Biochemist: How does a small helical binder grip a site that mixes greasy helical side chains with polar, charged loops? The target is a bacterial DUF3800 domain-containing protein.

Target sequence: MNSKIFNIYCDESCHLENDGINVMILGAIWCPETEKKNIFEDLKALKKKHGFAPYWELKWNAVSPQRLSYYKELVQYYFLNPNLHFRALVVSNKNELDHNRFNQTHDEFYYKMYFDLLKTIFDPDYSYNVFIDIKDTRGSKKISKLHEYLCNKHYDFDRSIVKKIQQVRSHEVELIQLSDFLTGAVGYINRGLTTSNAKIEIVELIRSLSGYSLTKSTLFKENKMNIFVWKGGYRNA

Starting minibinder, 77 residues: MLTSSESELRRRSRRYADAARRELSEALRTSSISSKARRELEALVARMAQRAENGGDAVGIFRFFRELLAEARREAA

The two are predicted to dock like this:
């Protein structure tokens, strides 16, 4: 059976308010549903090769020089697997957003950001399962409203395109962890951080293997390292 | 519409993609490259070609391709 279903794994990287940097990042990795098992096995095998416990969780914030060979192999694995795709939405002026001026609630901004992240991924000839690591205790309510929002925006009245949106826990889902890692790397360079030589080396490898700066929007159809720099929605050009 | 710099990057990236295709073809004729290595090398060639079409830089991808090709040839020996 040929797969017409993709799985999308989203990360909601938070900004660091006390770092003085006005940037927020959302990221998504997607792959065919039929490839999920093999990809998860590969990612777990890579962890085992480098001596990690089965329950060890990949996180960008925990990147360290001692594990640099693992992170470099992980980046190489990502670029060598044609079934893995990534998109990041970079909000480069988040502190200048005025939700009241545009009559926009915080929740409406949240749903719009997910729409902008996911809209170029969704192809009406395919169906999508969306997995999100939502840390907010109101996660199930947010999931239901996000699903409705996305379906309405895509005229997906029978939910045949956006098949489901599901809250997951990152320790159980290898591709949520990879999404966190790639989103973190994009966030690091867009925030102008230079505080970790290990993180710099990883970012430079991603730049080298993608052929992108990671700080400028890529072409609309880019499906391996798609970067979208969003410059504050409702402001005049 | 491509600027002058983007046109030069496109031409350079096309040259990298073309060189990689030739090197892979030669290696496949002269070495018993594994199926896994072949698929990985082919994916990198395709990526370089895509970068060339989009006016992007492929030099980092080409360097990684050549490292991987050299390793695949050593393993086949």
């Amino acid at each position: 059976m040929n797969s017409k279903i993709f799985n999308i794994y989203c990360d909601e990287s938070c900004h660091l308010e006390n770092d003085g940097i006005n940037v927020m990042i959302l990221g998504a990795i997607w792959c065919p549903e039929t490839e999920k098992k093999n990809i998860f096995e590969d990612l777990k095998a890579l962890k085992k090769k480098h001596g990690f416990a089965p329950y060890w969780e990949l996180k960008w914030n925990a990147v360290s020089p001692q594990r640099l060979s693992y992170y470099k192999e992980l980046v190489q694995y990502y670029f060598l697997n044609p079934n893995l795709h990534f998109r990041a939405l970079v909000v480069s002026n988040k502190n200048e957003l005025d939700h009241n001026r545009f009559n926009q609630t915080h929740d409406e901004f949240y749903y719009k950001m997910y729409f902008d992240l996911l809209k170029t991924i969704f192809d009406p000839d395919y169906s999508y399962n969306v997995f999100i690591d939502i840390k907010d205790t109101r996660g199930s309510k947010k999931i239901s409203k996000l699903h409705e929002y996305l379906c309405n925006k895509h005229y997906d009245f029978d939910r045949s395109i956006v098949k489901k949106i599901q809250q997951v826990r990152s320790h159980e889902v290898e591709l949520i962890q990879l999404s966190d890692f790639l989103t973190g790397a994009v966030g690091y360079i867009n925030r102008g951080l230079t505080t970790s030589n290990a993180k710099i080396e990883i970012v430079e490898l991603i730049r080298s293997l993608s052929g992108y700066s990671l700080t400028k929007s890529t072409l609309f159809k880019e499906n391996k390292m798609n970067i979208f720099v969003w410059k504050g929605g409702y402001r005049n050009a | 519409m491509l600027t002058s710099s983007e046109s030069e990057l496109r031409r350079r990236s096309r040259r990298y993609a073309d060189a990689a295709r030739r090197e892979l073809s030669e290696a496949l004729r002269t070495s018993s490259i594994s199926s896994k290595a072949r698929r990985e090398l082919e994916a990198l060639v395709a990526r370089m070609a895509q970068r060339a079409e989009n006016g992007g830089d492929a030099v980092g991808i080409f360097r990684f391709f050549r490292e991987l090709l050299a390793e695949a040839r050593r393993e086949a020996a």

Structural biologist: Every structure and effect here is predicted, and no binding has been measured. Initially, binder helix 2 runs from target Leu80 to the loop residues Tyr212, Leu219 and Lys224, while helix 3 lies against target Gln76, Leu80 and Leu209. Each step mutates the template, meaning the best binder so far.

Biochemist: Does Q50H give the target a stronger partner?

Structural biologist: No, a weaker one is predicted. Gln50, on binder helix 2, grazes target Asn223, whereas histidine hydrogen-bonds to target Glu222. That added bond leaves the decline unexplained.

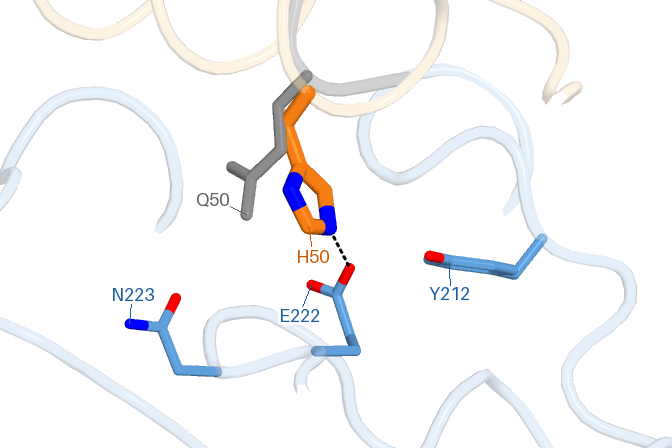
Q50H, with the old side chain gray, the new one orange, and target Tyr212, Glu222 and Asn223 blue. Here and below, any dashes link polar atoms that lie close in one sampled model; the text counts only contacts that most of the models share.

Biochemist: Does F64D weaken the interaction?

Structural biologist: Yes, severely, in the model. Phe64, on binder helix 3, rests against target Gln76, Leu80 and Leu209, and the aspartate variant cannot be placed reliably. Burying a carboxylate between leucines is probably costly.

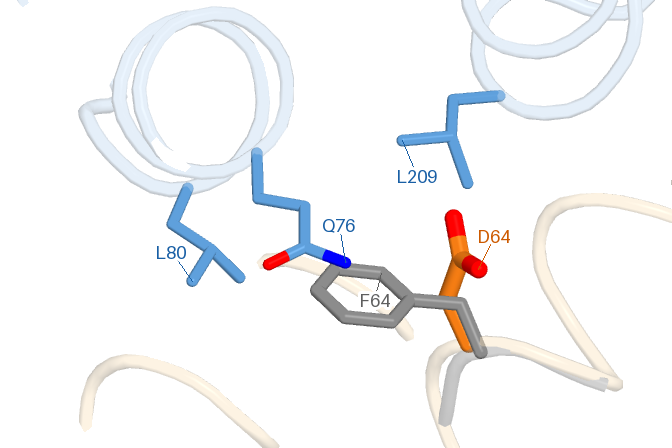
F64D overlaid on the template's pose, with target Gln76, Leu80 and Leu209.

Biochemist: Does R47K+R51V+I61V reduce the binder's hold?

Structural biologist: No, the predicted hold becomes firmer, making this the template. On helix 2, Lys47 keeps arginine's contact with target Lys224, adds a salt bridge to Glu222, and packs against Ser210 while hydrogen-bonding to its backbone. Binder Val51 gives up arginine's hydrogen bonds to target Ser210 and Tyr212, and binder Asn54 now leans on that tyrosine. Val61 still meets target Leu209. No single mutation can take the credit.

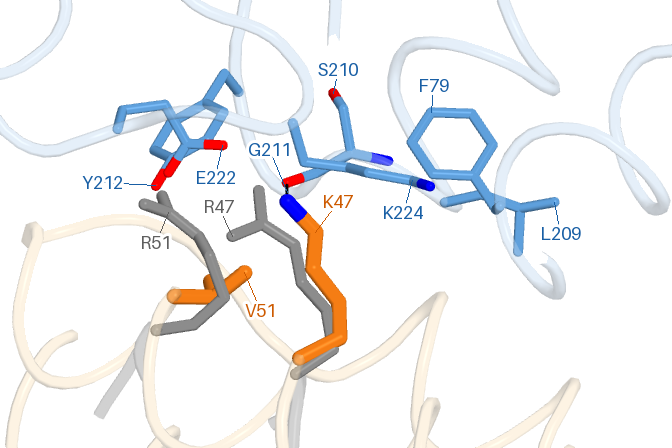
R47K and R51V, with target Ser210, Tyr212, Glu222 and Lys224.

Biochemist: Would G60Y+F64T leave binding unaffected?

Structural biologist: No, predicted binding drops sharply, with no credible docking. Gly60, on binder helix 3, skims target Ser208 and Leu209. Tyrosine may crowd them, while threonine offers less nonpolar surface than Phe64.

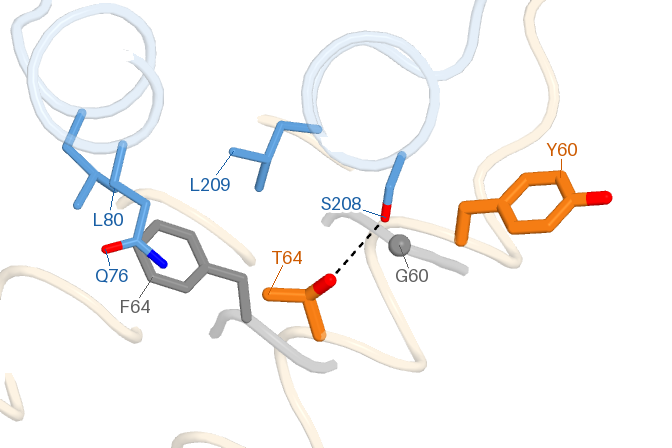
G60Y+F64T, with target Gln76, Leu80, Ser208 and Leu209.

Biochemist: Is K47R+F64V deleterious?

Structural biologist: No, it is computed to be about neutral, so the template stays. Arg47 preserves the bonds to target Ser210 and Glu222. Val64 reaches only target Leu209, and binder Asn54 stops packing against target Tyr212. In this combination, a smaller hydrophobe at 64 seems tolerable.

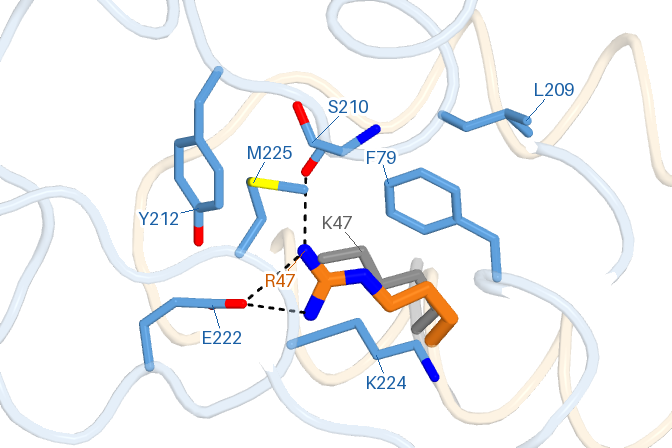
K47R, with target Ser210, Glu222 and Lys224.

Biochemist: Does Q50F retain, exceed or fall short of the template's binding?

Structural biologist: It falls far short in the prediction, with no dependable placement. Binder Gln50 only brushes target Tyr212, so lost contacts explain little. Since histidine also fares worse, rings may fit poorly here.

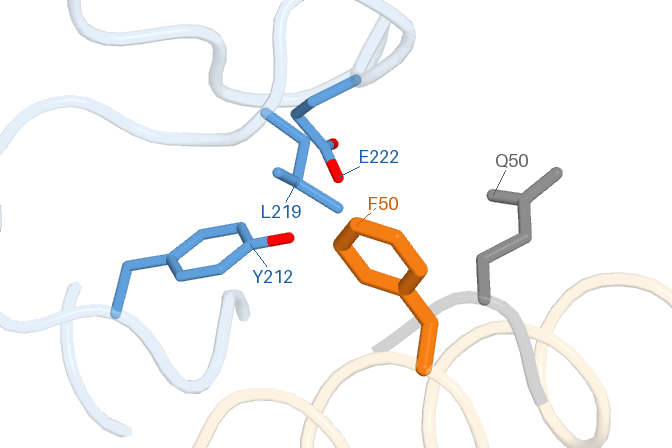
Q50F, with target Tyr212, Leu219 and Glu222.

Biochemist: Does N54F+G60V+F64Y make a stronger partner?

Structural biologist: No, a much weaker one is expected, and its position is uncertain. Phenylalanine cannot reproduce binder Asn54's hydrogen bonds to target Tyr212 and Glu222. Val60 adds bulk, and Tyr64 brings a hydroxyl toward the target's leucines. Any of these could contribute.

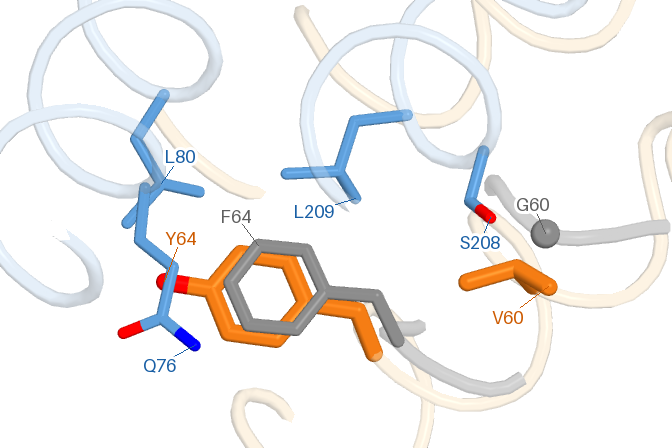
G60V and F64Y, with target Gln76, Leu80, Ser208 and Leu209.

Biochemist: Does Q50M+V51I+F64I weaken the interaction?

Structural biologist: Yes, greatly, and no convincing complex is predicted. Binder Gln50 and Val51 touch the target only lightly, around Tyr212, while Phe64 packs broadly. Losing the ring might matter, but valine's earlier tolerance leaves the cause open.

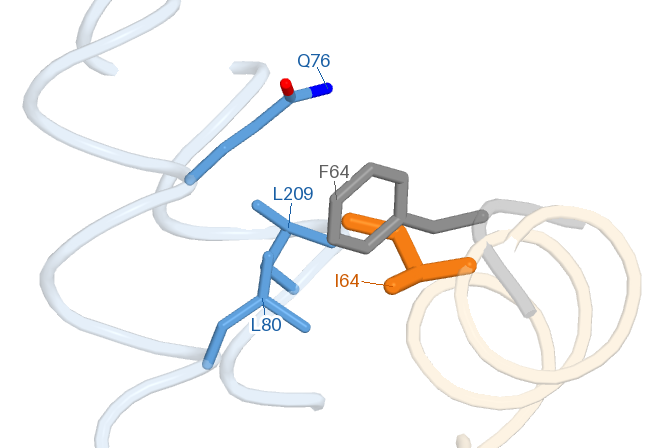
F64I, with target Gln76, Leu80 and Leu209.

Biochemist: Does N54Q+G60F+A77S loosen the hold?

Structural biologist: Yes, the modelled hold is much reduced, with no settled arrangement. Binder Ala77, at the chain's end, has no persistent target contact. Likelier causes are crowding at 60 or lengthening Asn54, which could disturb its hydrogen bonds.

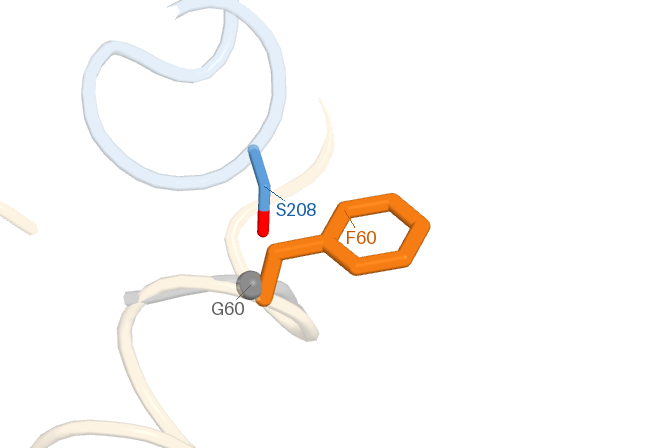
G60F overlaid on the template's pose, beside target Ser208.

Biochemist: Is binding unaffected by L44Q+G60F?

Structural biologist: No, it is predicted to fall steeply, and the docking is unresolved. Leu44, on binder helix 2, lies against target Leu80, a pairing that polar glutamine should suit less. Its effect cannot be separated from that of Phe60.

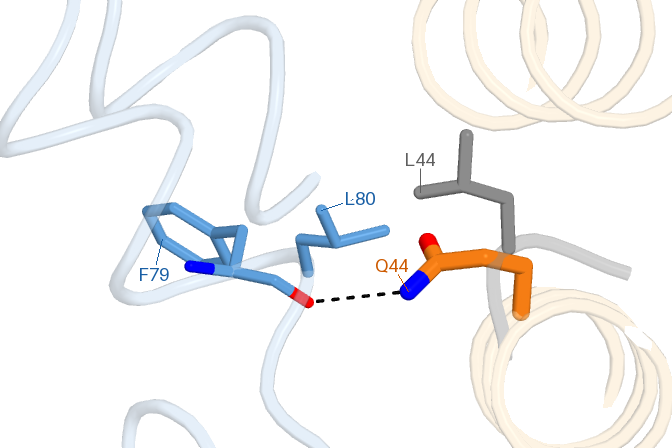
L44Q, with target Phe79 and Leu80.

Biochemist: Is G60R alone deleterious?

Structural biologist: Yes, strongly so in the model, which finds no reliable fit. This isolates binder position 60. Glycine, lacking a side chain, probably lets helix 3 approach target Ser208 and Leu209 closely.

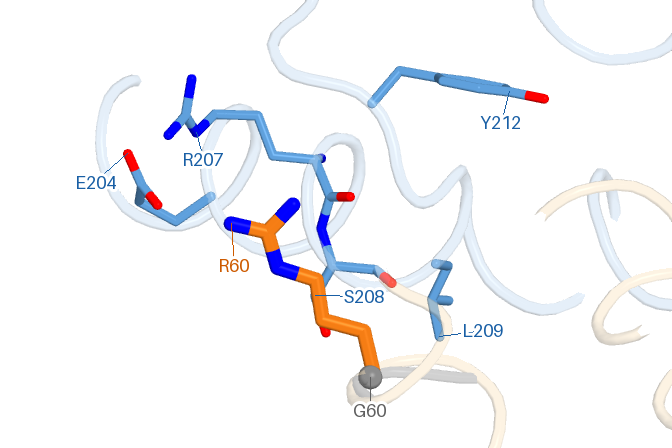
G60R overlaid on the template's pose, with target Arg207, Ser208 and Leu209.

Biochemist: How does K47G+E53K+G60L compare with the template?

Structural biologist: Its predicted binding falls far short, without a trustworthy geometry. Gly47 cannot form lysine's salt bridge to target Glu222, Lys53 reverses a helix 2 charge that grazes target Leu219, and Leu60 replaces the glycine. Their shares of the loss are unknown.

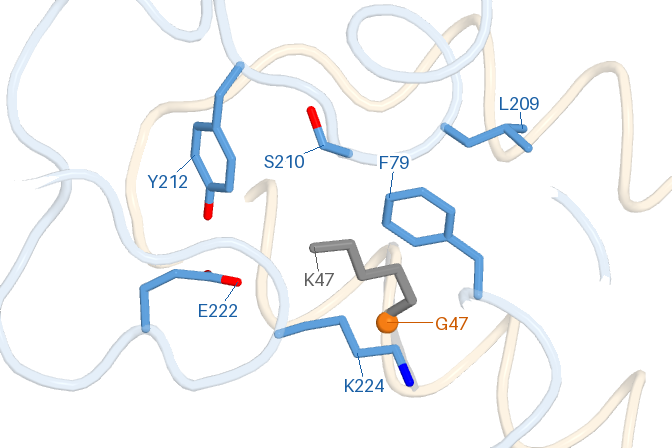
K47G overlaid on the template's pose, with target Ser210, Glu222 and Lys224.

Biochemist: Does N54W+V61I give the target a stronger partner?

Structural biologist: Yes, a stronger one is predicted, and it becomes the template. Trp54 trades asparagine's hydrogen bonds for packing across target Leu219, Lys221 and Glu222, plausibly because even charged side chains offer an indole some nonpolar carbons. Ile61, like valine, meets target Leu209. Binder Val51 gains packing against target Tyr212, while binder Lys47 loses its contacts with target Ser210. Neither mutation is tested alone.

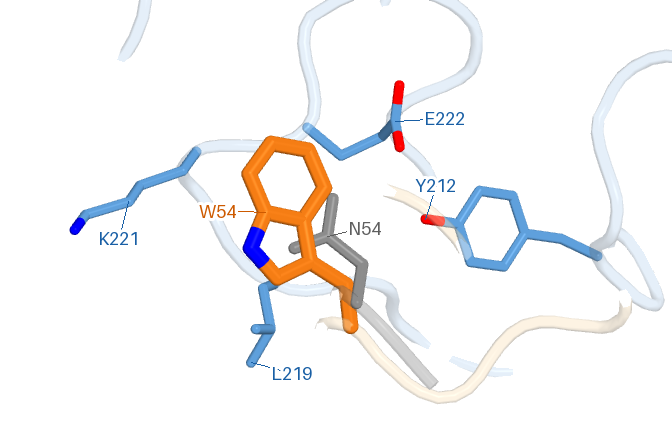
N54W, with target Tyr212, Leu219, Lys221 and Glu222.

Biochemist: Does F64R weaken the interaction?

Structural biologist: Yes, the computed interaction is far weaker. The binder shifts, and Arg64 finds no lasting contact to replace phenylalanine's packing. As with aspartate, charge appears ill suited to the target's leucine patch.

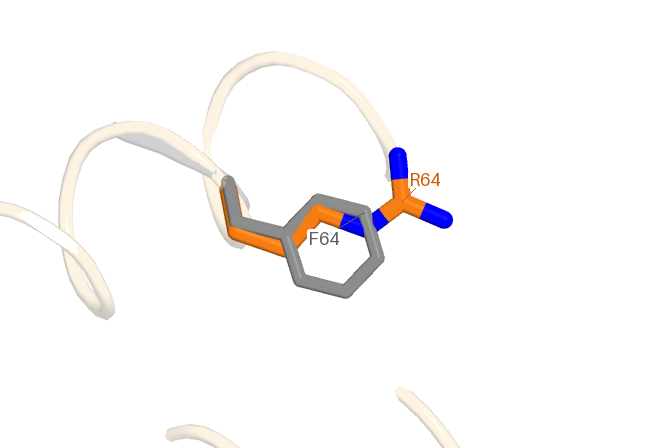
F64R, with the template overlaid on the new pose and no target residue near enough to draw.

Biochemist: Does K47R+I61L+F64R reduce the hold?

Structural biologist: Yes, the predicted hold is reduced. Arg47 keeps lysine's contacts with target Glu222 and Lys224, and Leu61 stays on target Leu209. Arg64 reaches that leucine too, but misses target Gln76 and Leu80, and binder Val51 stops packing against target Tyr212. The loss is milder than with F64R alone, though which companion mutation softens it is unclear.

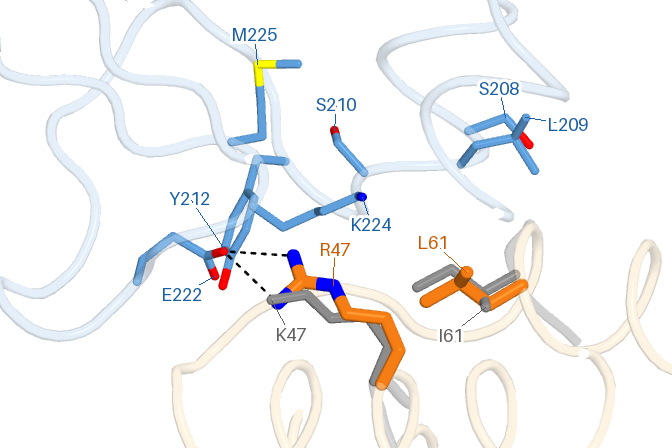
K47R and I61L, with target Leu209, Glu222 and Lys224.

Biochemist: Would G60N leave binding unchanged?

Structural biologist: No, expected binding drops heavily, with no clear bound position. Even a modest polar side chain seems too much where binder Gly60 passes target Ser208 and Leu209, which suggests a shortage of room.

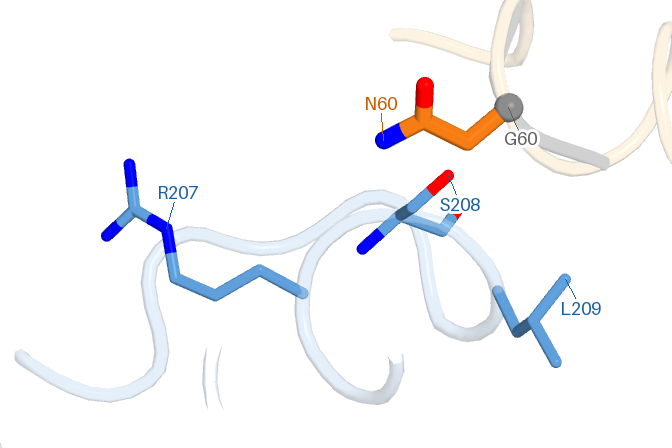
G60N overlaid on the template's pose, with target Arg207, Ser208 and Leu209.

Biochemist: Is L44K+I61V deleterious?

Structural biologist: Yes, severely, according to a prediction that yields no assured docking. Val61 packs against target Leu209 in an earlier template, so suspicion falls on Lys44, which puts a charge where leucine meets target Leu80.

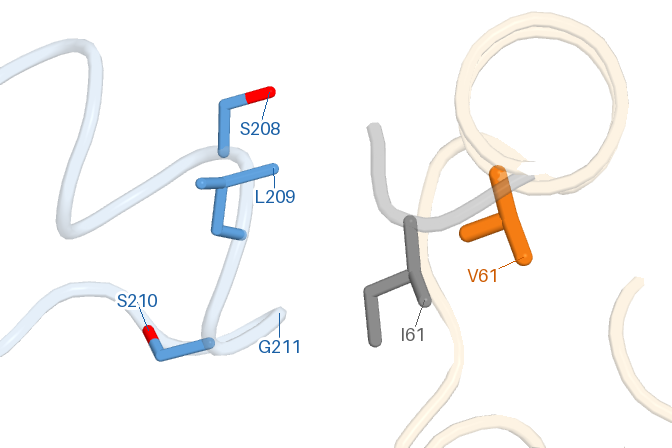
I61V overlaid on the template's pose, with target Ser208, Leu209 and Ser210.

Biochemist: Does K47H retain, exceed or fall short of the template's binding?

Structural biologist: It exceeds it in the model and is carried forward. His47 gives up the salt bridge to target Glu222 but keeps Lys224, adds packing against Phe79 and Ser210, and hydrogen-bonds to the backbone of Leu209. Binder Ala43 now meets target Pro82, while binder Val51 loses its packing against target Tyr212. A compact polar ring may suit this junction of helices and loop better than a flexible charge.

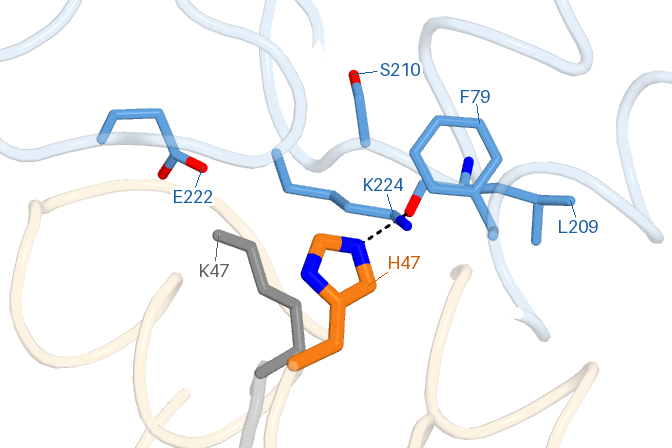
K47H, with target Phe79, Leu209, Ser210, Glu222 and Lys224.

Biochemist: Which design comes out best overall?

Structural biologist: That one, which differs from the start by R47H+R51V+N54W. It is predicted to bind far better, with a confidently modelled interface.

Final sequence: MLTSSESELRRRSRRYADAARRELSEALRTSSISSKARRELEALVAHMAQVAEWGGDAVGIFRFFRELLAEARREAA

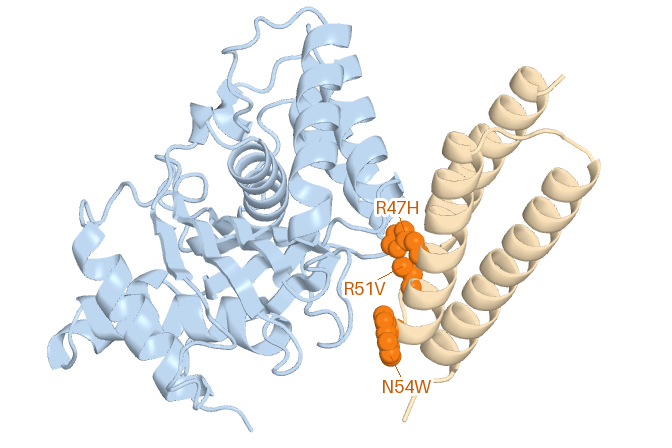
The final complex, with the target pale blue, the binder pale orange, and side chains that differ from the start as orange spheres.

Biochemist: So what does this target want from a binder?

Structural biologist: The predictions favor a hydrophobic center, with binder Leu44, Ile61, Phe64 and Leu68 covering target Leu80 and Leu209. Binder Glu40 and Ala43 extend the packing over target Leu80 and Pro82, and binder Asp57 makes a backbone-to-backbone hydrogen bond with target Gly211. At binder position 47, they favor histidine, which both packs and hydrogen-bonds. They also favor a broad tryptophan at 54 against the target's loop and accept a small valine at 51, though both are judged only alongside other mutations.

They argue against charge at binder position 64, rings at 50 and, less certainly, polar residues at 44. Position 60 is best left as glycine, since every variant with a side chain there is predicted to bind far worse.